# Substitutions in a minibinder against an Asterozoa esterase homolog

The starting design is a helical minibinder of 82 residues that rests its first two helices against the isoamyl acetate-hydrolyzing esterase 1 homolog from Asterozoa. All structures and binding changes come from a computational model's assessment of each variant's interface, not from measurement.

Target sequence: ISKRVALLPHFAAKGTVTCYLIVSTMSWPKVVLFGDSITQLSFGDGGWGASLADQLQRKCDVVVRGFSGYNTTWGRIILPRCIPRDDLTHVAMVTIFFGANDATLEVTESSKYVSVDDFIGNLQGMVKYLVEGGVSPQNIIIISPPALDDKTWSEGCTKSGGPVNRKNFNTGLYAKACCQVAKEYSTGILDLWTLMQEEQNWQRFLVDGLHLSAEGSRFLAGHLLEMAAIRTNHLPDQLPDWKDIDVANPEKSLLA

Starting design: MSYSFAELAAMYQEVLNEWVRLRARAAESDDDDDDPDLDAAEQLLEDLFYRIIHRGDSEDYTDEIVDALENLRARLRRRARR

Here is the predicted structure of the unmutated complex.
């Protein structure tokens, strides 16, 4: 991974050269959060994406690429637009966090449903795209869909007048598929479906039986921040600490 | 036997979808008749659940599960033709 600084002849305005250099030197390592509504909402108050960005301040840009309602079939199609091939050289870590929508029951809502076999193939395709672009498998973290609170979810569906379109063990099949793909490609794995259910009263991690509560978001963050630290601690802080700036000649340390 | 996780998961989801359909039909009939197809679907879901959870340990009964699934498929095909 190299920084590229294009030298423009100084017959152009100084502002033009400075802007070009700033763009070249401001390409920080990126952590991309790729997923569905749970990822889209991760920067809400107390959210797990916001917690990660706080931990990685001055080390990495945390980029949210979450899309409410998306399954892995749609996710696989948009991945190159979310992380273009040329940007992959700057990617320090990617989370892939799908399955909750893929696991909708086909008989009740066929538009979101993706079979377990197709889900596996879609995850494999996403991993292959990232690895072929230079992302180490260990810097890809597959997060399984959260456990579903069957009781709360079904009550919400009934109140809304719609069919009960999710079941916890069915979601668990997608969690097992996540683990299988992670093992096959030697990626990171955060098996959220399993980890949640090891906790007493794990239903408190959810607000409607599916989406994370503040406690659920903190629970996910606790595991994810640990995995992110292992993968990013070797990266330097961007730009010098203020105490190290040469006061008499600040450009010496700030442009090096 | 030699059934992959994806194959067992597909069987589970097939039965789960049929179970949803069978439950909806039972609710509409407002009849207390036993539905042997609903009963078979429920037993299959339980058996497949245990087989998937214990994939490496429970191979002895997989052929019986598959036989029960084929029997259910055959009965549902006959039922749909009526």
């Amino acid at each position: 991974i190299s920084k590229r600084v294009a030298l423009l002849p100084h017959f152009a305005a100084k502002g033009t050269v400075t802007c070009y250099l700033i763009v070249s030197t401001m390409s920080w390592p990126k952590v991309v959060l790729f997923g569905d509504s749970i990822t889209q909402l991760s920067f809400g108050d107390g959210g797990w994406g916001a917690s990660l960005a706080d931990q990685l301040q001055r080390k990495c840009d945390v980029v949210v690429r979450g899309f409410s309602g998306y399954n892995t079939t749609w996710g696989r199609i948009i991945l190159p637009r979310c992380i273009p091939r040329d940007d992959l050289t700057h990617v320090a870590m990617v989370t892939i966090f799908f399955g909750a929508n893929d696991a909708t029951l086909e008989v009740t809502e066929s538009s979101k449903y993706v079979s377990v076999d197709d889900f596996i193939g879609n995850l494999q395709g996403m991993v292959k795209y990232l690895v072929e672009g230079g992302v180490s498998p260990q810097n890809i973290i597959i997060i399984s869909p959260p456990a579903l609170d069957d009781k709360t979810w079904s009550e919400g569906c009934t109140k809304s007048g719609g069919p009960v379109n999710r079941k916890n063990f069915n979601t668990g099949l997608y969690a097992k598929a996540c683990c299988q793909v992670a093992k096959e490609y030697s990626t990171g794995i955060l098996d959220l479906w399993t980890l949640m259910q090891e906790e007493q009263n794990w239903q408190r991690f959810l607000v409607d039986g599916l989406h994370l509560s503040a406690e659920g978001s903190r629970f996910l963050a606790g595991h994810l921040l640990e995995m992110a630290a292992i993968r990013t601690n070797h990266l330097p802080d961007q730009l010098p600490d203020w105490k190290d700036i040469d006061v008499a000649n600040p450009e010496k340390s700030l442009l090096a | 036997m030699s059934y992959s996780f994806a194959e067992l998961a597909a069987m589970y989801q097939e039965v789960l979808n049929e179970w949803v359909r069978l439950r909806a039909r039972a609710a509409e009939s407002d009849d207390d008749d036993d539905d042997p197809d609903l009963d078979a679907a429920e037993q299959l879901l339980e058996d497949l659940f245990y087989r998937i959870i214990h994939r490496g340990d429970s191979e002895d009964y997989t052929d019986e599960i598959v036989d029960a699934l084929e029997n259910l498929r055959a009965r549902l095909r006959r039922r749909a033709r009526r």

On binder helix 1, F5 lies against target V116, L173, K176 and A177, and Q13 hydrogen-bonds to target Y113, N170 and Y174. Further along, binder N17, V20 and R21 gather around V107 in a target loop. Binder Y12 joins F49, I52 and I53 of helix 2 in covering target F169. Below, target residues are labelled as such, and all others belong to the binder.

(1) The model suggests that A6R, V20Q, E46K and F49V leave affinity far higher than before. R6 forms a salt bridge with target D117, which alanine hardly reached, and Q20 adds a hydrogen bond to the backbone of target V107 that a valine side chain cannot make. K46 and V49 lie against target F169, and E42 gains a salt bridge to target K167. The credit cannot be divided, and all four substitutions are carried forward.

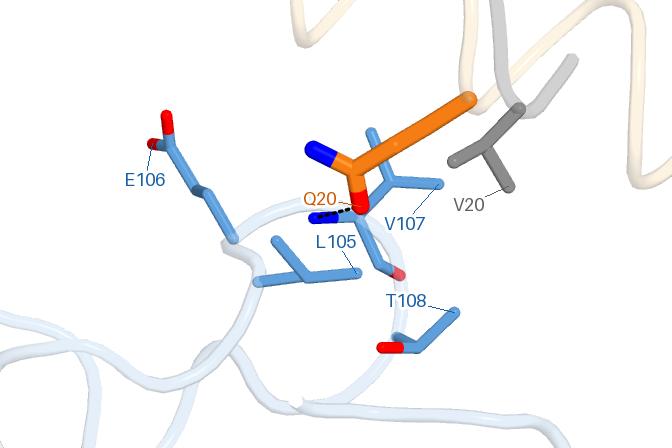
V20Q beside target L105, E106, V107 and T108, with the old side chain gray, the new one orange and target residues blue. These views use one predicted model apiece and draw its polar contacts as dashes; the text follows the consensus of the predictions, so the two can differ.

(2) As a result of L16M, L45I and I53M, predicted affinity roughly holds. M16 and I45 maintain contact with target F169, while M53 keeps target G172 and W193 but loses target K176. These sites appear to accept similar hydrophobic side chains. The best design so far is unchanged.

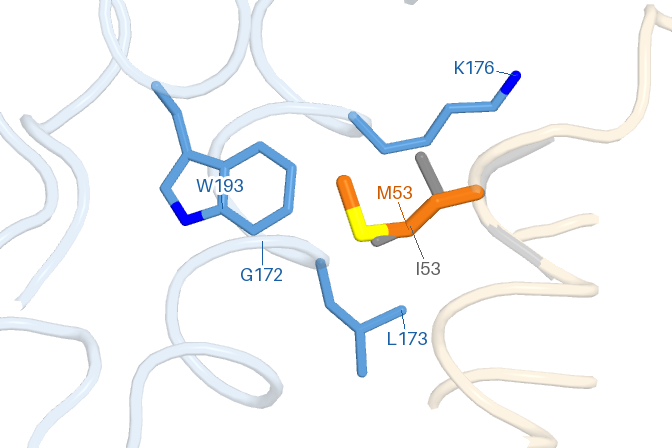
I53M with target G172, L173, K176 and W193.

(3) The modelled effect of Q13I, Q20M, L45M and V49W is a large drop in affinity. The mutant cannot be placed reliably, so its contacts are unknown. Both glutamines lose their hydrogen-bonding amides, and tryptophan may be too bulky beside target F169 and L173.

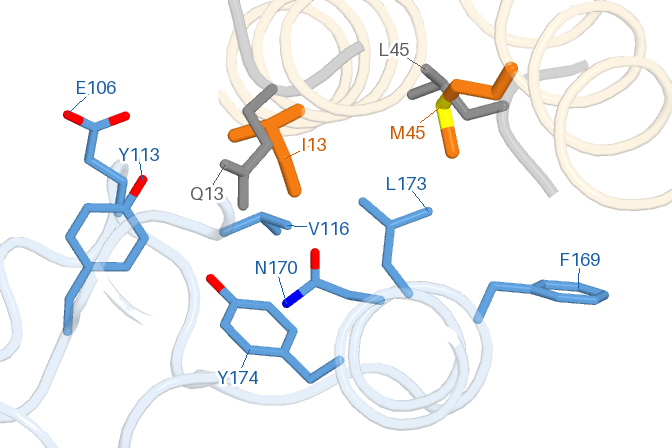
Q13I and L45M with target Y113, F169, N170 and Y174.

(4) The model suggests that Y12G, Q13E, L16H and E42T leave affinity far below that of the best design so far. No dependable binding geometry emerges. Plausible costs include losing the charge that pairs with target K167, placing an acid near target Y113 and Y174, and loosening helix 1 with glycine.

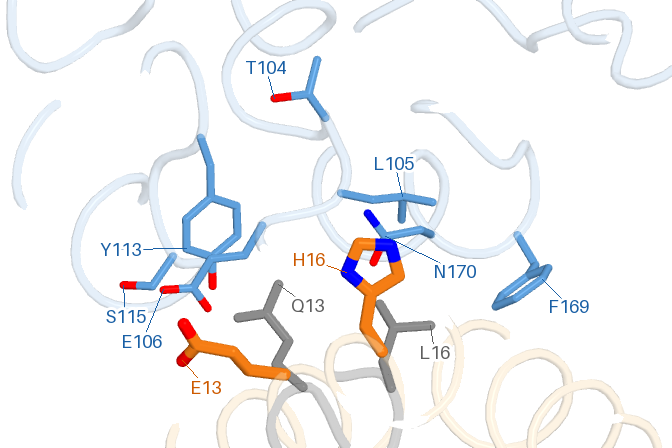
Q13E and L16H laid onto the earlier pose, near target L105, Y113 and F169.

(5) With R6Q, L16F, N17L and L45Q, predicted affinity falls sharply, and the binder's position is uncertain. Q6 lacks the charge to pair with target D117, L17 cannot keep the hydrogen bond to target E106, and Q45 would bring a polar group to target F169. Any of these may contribute.

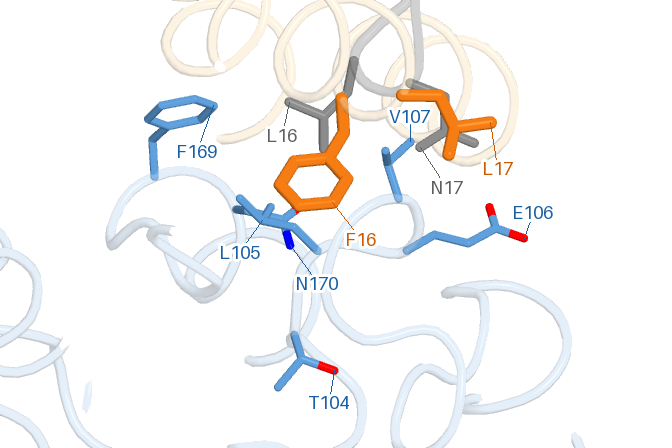
L16F and N17L laid onto the earlier pose, near target L105, E106, V107 and F169.

(6) F5M, Y12A and Q20K lower computed affinity greatly, leaving no trustworthy complex to inspect. In the best design so far, F5 sits among target V116, I120, L173 and A177, a hydrophobic patch that flexible methionine may fill less well than a ring.

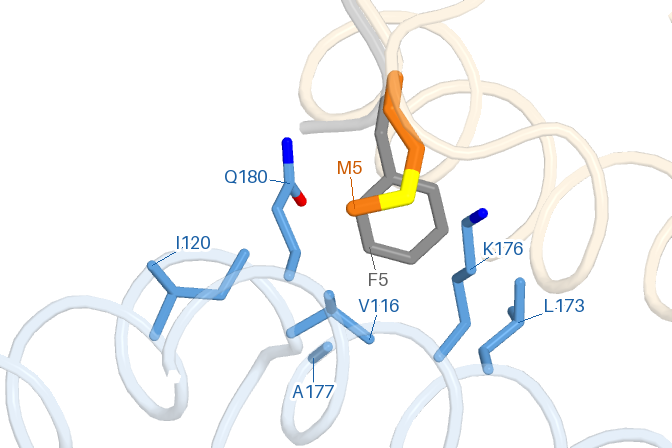
F5M laid onto the earlier pose, among target V116, I120, L173 and A177.

(7) The model indicates that Q13M, L16T and K46R leave affinity much lower. M13 still touches target Y113 but gives up the hydrogen bonds to it and to target Y174, and Q20 loses its bond to the target V107 backbone. T16 and R46 stay on target F169. A new salt bridge from R46 to target D150 apparently fails to compensate.

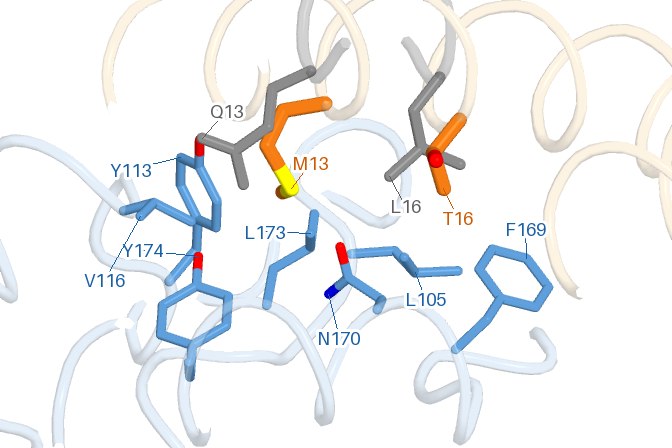
Q13M and L16T with target Y113, F169, N170 and Y174.

(8) As a result of A9Q, Q13N, L16F and N17M, expected affinity decreases steeply. The model settles on no clear arrangement. Asparagine keeps an amide at position 13 but may be too short to reach target Y113 and Y174, while the larger Q9 and F16 may crowd the interface.

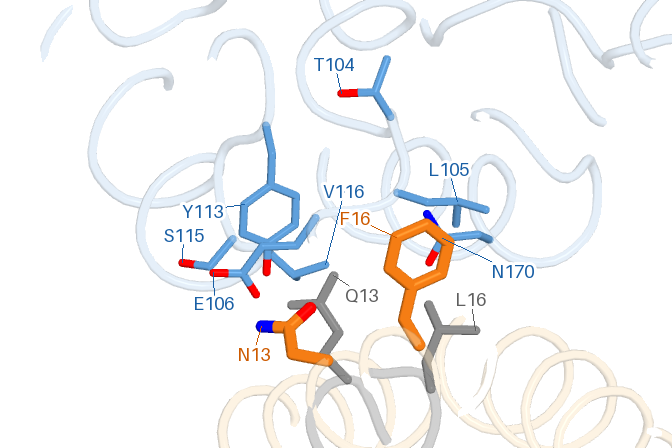
Q13N and L16F laid onto the earlier pose, near target L105, Y113, V116 and N170.

(9) The predicted effect of F5A, Q13D and Y50N is much weaker binding, again without a reliable placement. The likely costs are the ring of F5 in its hydrophobic patch, the reach of Q13, and the packing of Y50 against target F169 and W193.

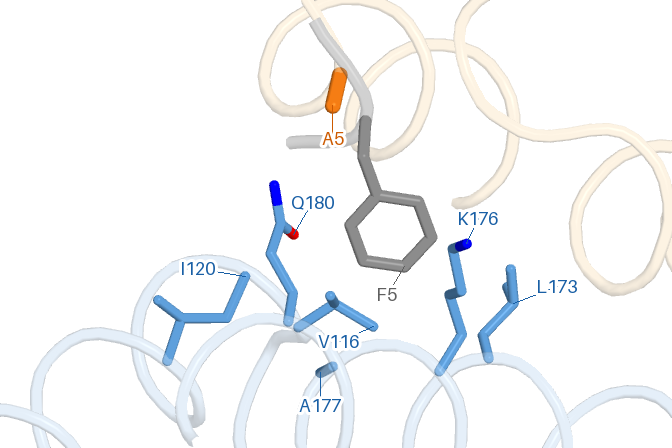
F5A laid onto the earlier pose, among target V116, I120, L173 and A177.

(10) The model suggests that R21H, Y50W and I53V leave affinity about where it was. H21 still meets target V107, but W50 has no lasting contact and V53 retains only target G172. Packing against target W193 therefore seems dispensable. The substitutions are not kept.

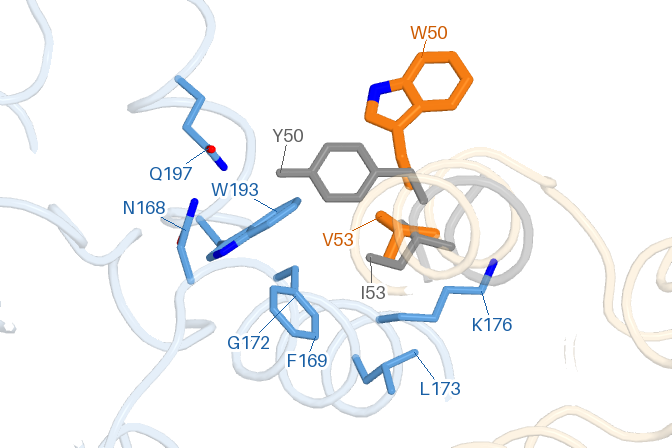
I53V and Y50W with target F169, G172, K176 and W193.

(11) Following R6I, L45S, V49D and I52L, computed affinity decreases greatly and the binder shifts. I6 touches target D117 without the former salt bridge, S45 only grazes target F169, and D49 brings its negative charge close to target D150. Lost attraction and added repulsion probably outweigh the new packing of L52 on target F169, G172 and W193.

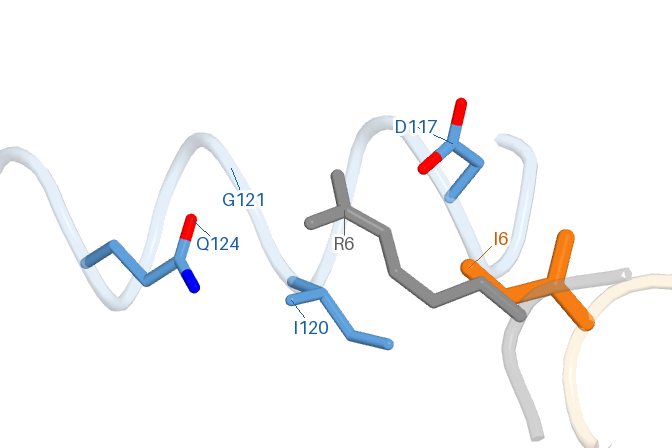
R6I with target D117, I120, G121 and Q124.

(12) A9S, Y12A and R55E raise predicted affinity. S9 reaches target L173 as well as target V116, and Q13 regains a hydrogen bond to target N170 that was lost in mutant 1. A12 gives up the tyrosine's contacts with target F169 and L173, and position 55 stays off the interface. Removing the ring may let helix 1 settle better, although no substitution is isolated. The result also points to F5M or Q20K as the likelier problem in mutant 6. All three new substitutions are carried forward.

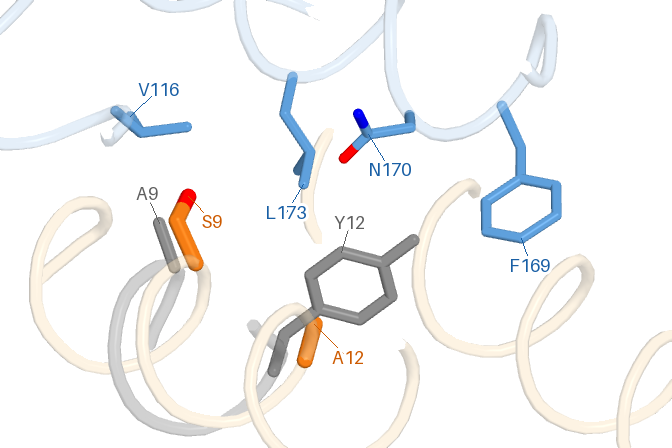
A9S and Y12A with target V116, F169, N170 and L173.

(13) The model suggests that Q20T, R21E, A40E and D60E leave affinity level with the new best design so far. T20 and E21 both touch target V107, although the bonds from Q20 to the backbone of target V107 and T108 disappear, as does the bond from Q13 to target Y113. E40 and E60 make no stable contact. The lost bonds appear nonessential here, and the mutant is set aside.

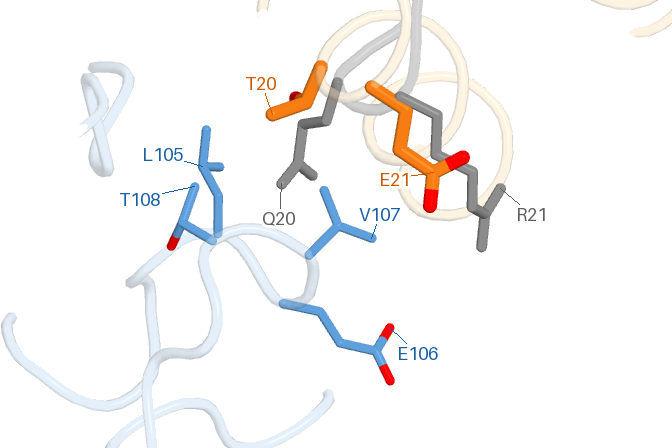
Q20T and R21E with target L105, E106, V107 and T108.

(14) As a result of S9E, N17S, R21Q and L45I, predicted affinity drops sharply. S17 and Q21 scarcely reach target V107, and the hydrogen bond from position 17 to target E106 is gone. E9 puts a charge against hydrophobic target V116 and L173, while F5 loses target V116 and I120. L45I, tolerated in mutant 2, is a less likely cause.

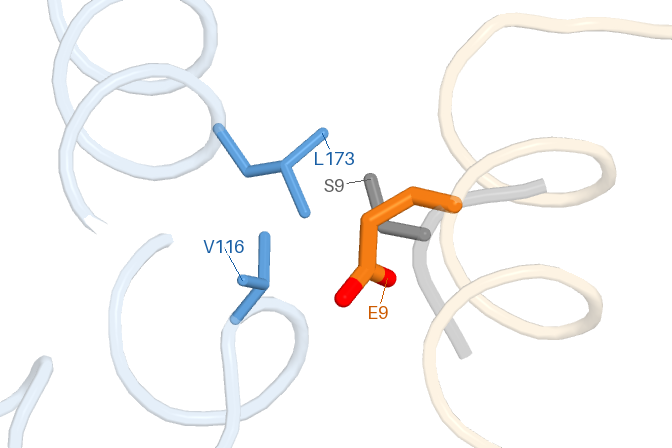
S9E with target V116 and L173.

(15) The modelled effect of N17V, Q20N, K46Y and D57L is lower affinity. V17 loses target E106 and V107, the shorter N20 keeps only target L105, and L57 forfeits a salt bridge to target K176. Y46 remains on target F169, but Y50 leaves it. A looser hold on the target loop plausibly explains part of the decline.

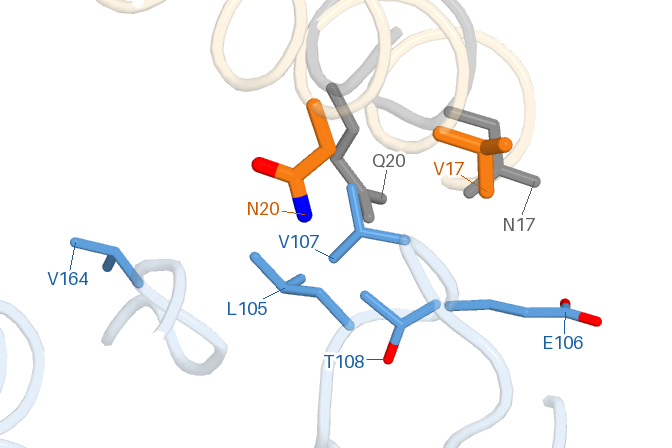
Q20N and N17V with target L105, E106, V107 and T108.

(16) The model indicates that N17S, D30G and R75F leave affinity lower than before. S17 merely brushes target E106 and V107, Q20 loses its bonds to the target backbone, and Q13 its bond to target Y113. As the only interface substitution, N17S is the likeliest cause, though the others could act through the binder's fold.

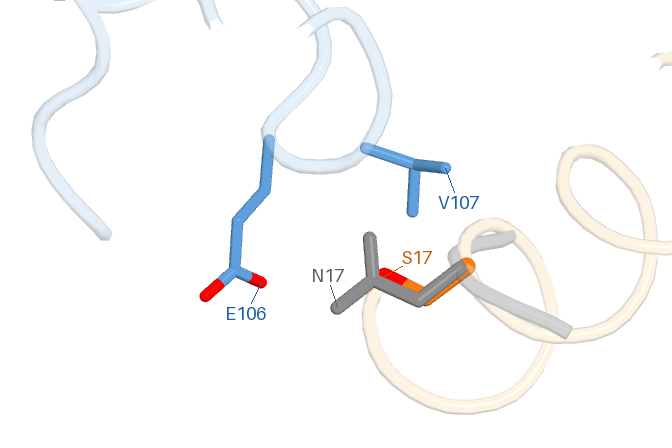
N17S with target E106 and V107.

(17) With F5S, Q20S, E42K and L45H, expected affinity falls steeply, and no credible complex is obtained. S5 and H45 put polar groups at hydrophobic contacts, and K42 would probably repel target K167, which glutamate attracted.

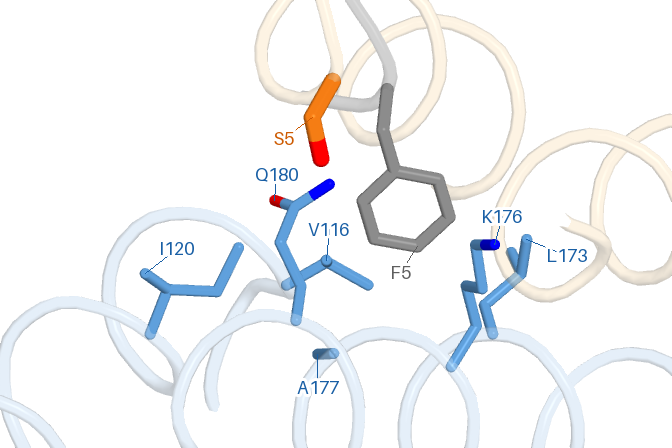
F5S laid onto the earlier pose, among target V116, I120, L173 and A177.

(18) Q20T, E28R, D32E and D39A keep predicted affinity essentially unchanged. As in mutant 13, T20 rests on target V107 without bonding to the backbone, and the other substituted positions lie off the interface. R23 gains a hydrogen bond to the backbone of target V164 but approaches the like charge of target K167. The mutant is not adopted.

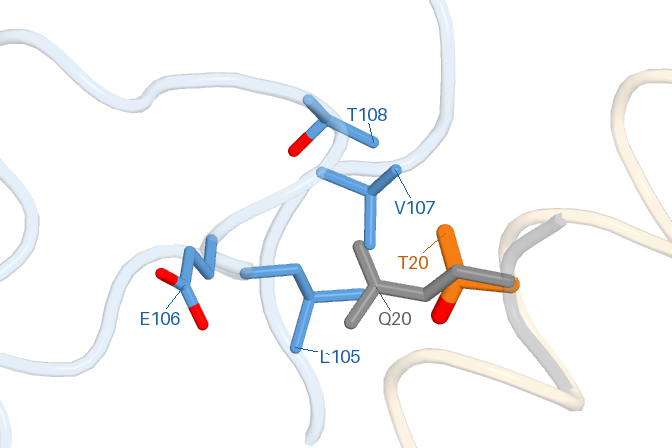
Q20T with target L105, E106, V107 and T108.

The best design overall is mutant 12, which carries A6R, A9S, Y12A, V20Q, E46K, F49V and R55E and is predicted to bind far more strongly than the starting design.

Final design: MSYSFRELSAMAQEVLNEWQRLRARAAESDDDDDDPDLDAAEQLLKDLVYRIIHEGDSEDYTDEIVDALENLRARLRRRARR

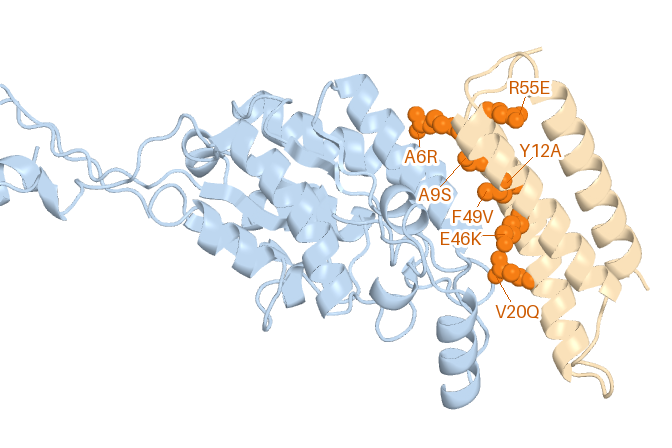
The final complex, with the target pale blue, the binder pale orange and side chains that differ from the start as orange spheres.

Because substitutions always come in groups, the preferences at single positions are inferences. On helix 1, the predictions favor phenylalanine at 5 for the patch around target V116 and L173, arginine at 6 for target D117, and a small residue at 9. They also favor glutamine at 13 for target Y113, N170 and Y174, and asparagine at 17 for target E106 and V107. Position 12 needs no ring in the final design, and position 20 accepts glutamine or threonine.

Around target F169, the predictions favor medium-sized hydrophobic side chains at 16, 45 and 49, with acids at 42 and 57 facing target K167 and K176. Positions 21, 50 and 53 appear more permissive. The predictions argue against replacing F5, Q13 or N17, since every mutant that does so fares worse, and against polar residues at 16 or 45, a positive charge at 42, and an acid at 9 or 49.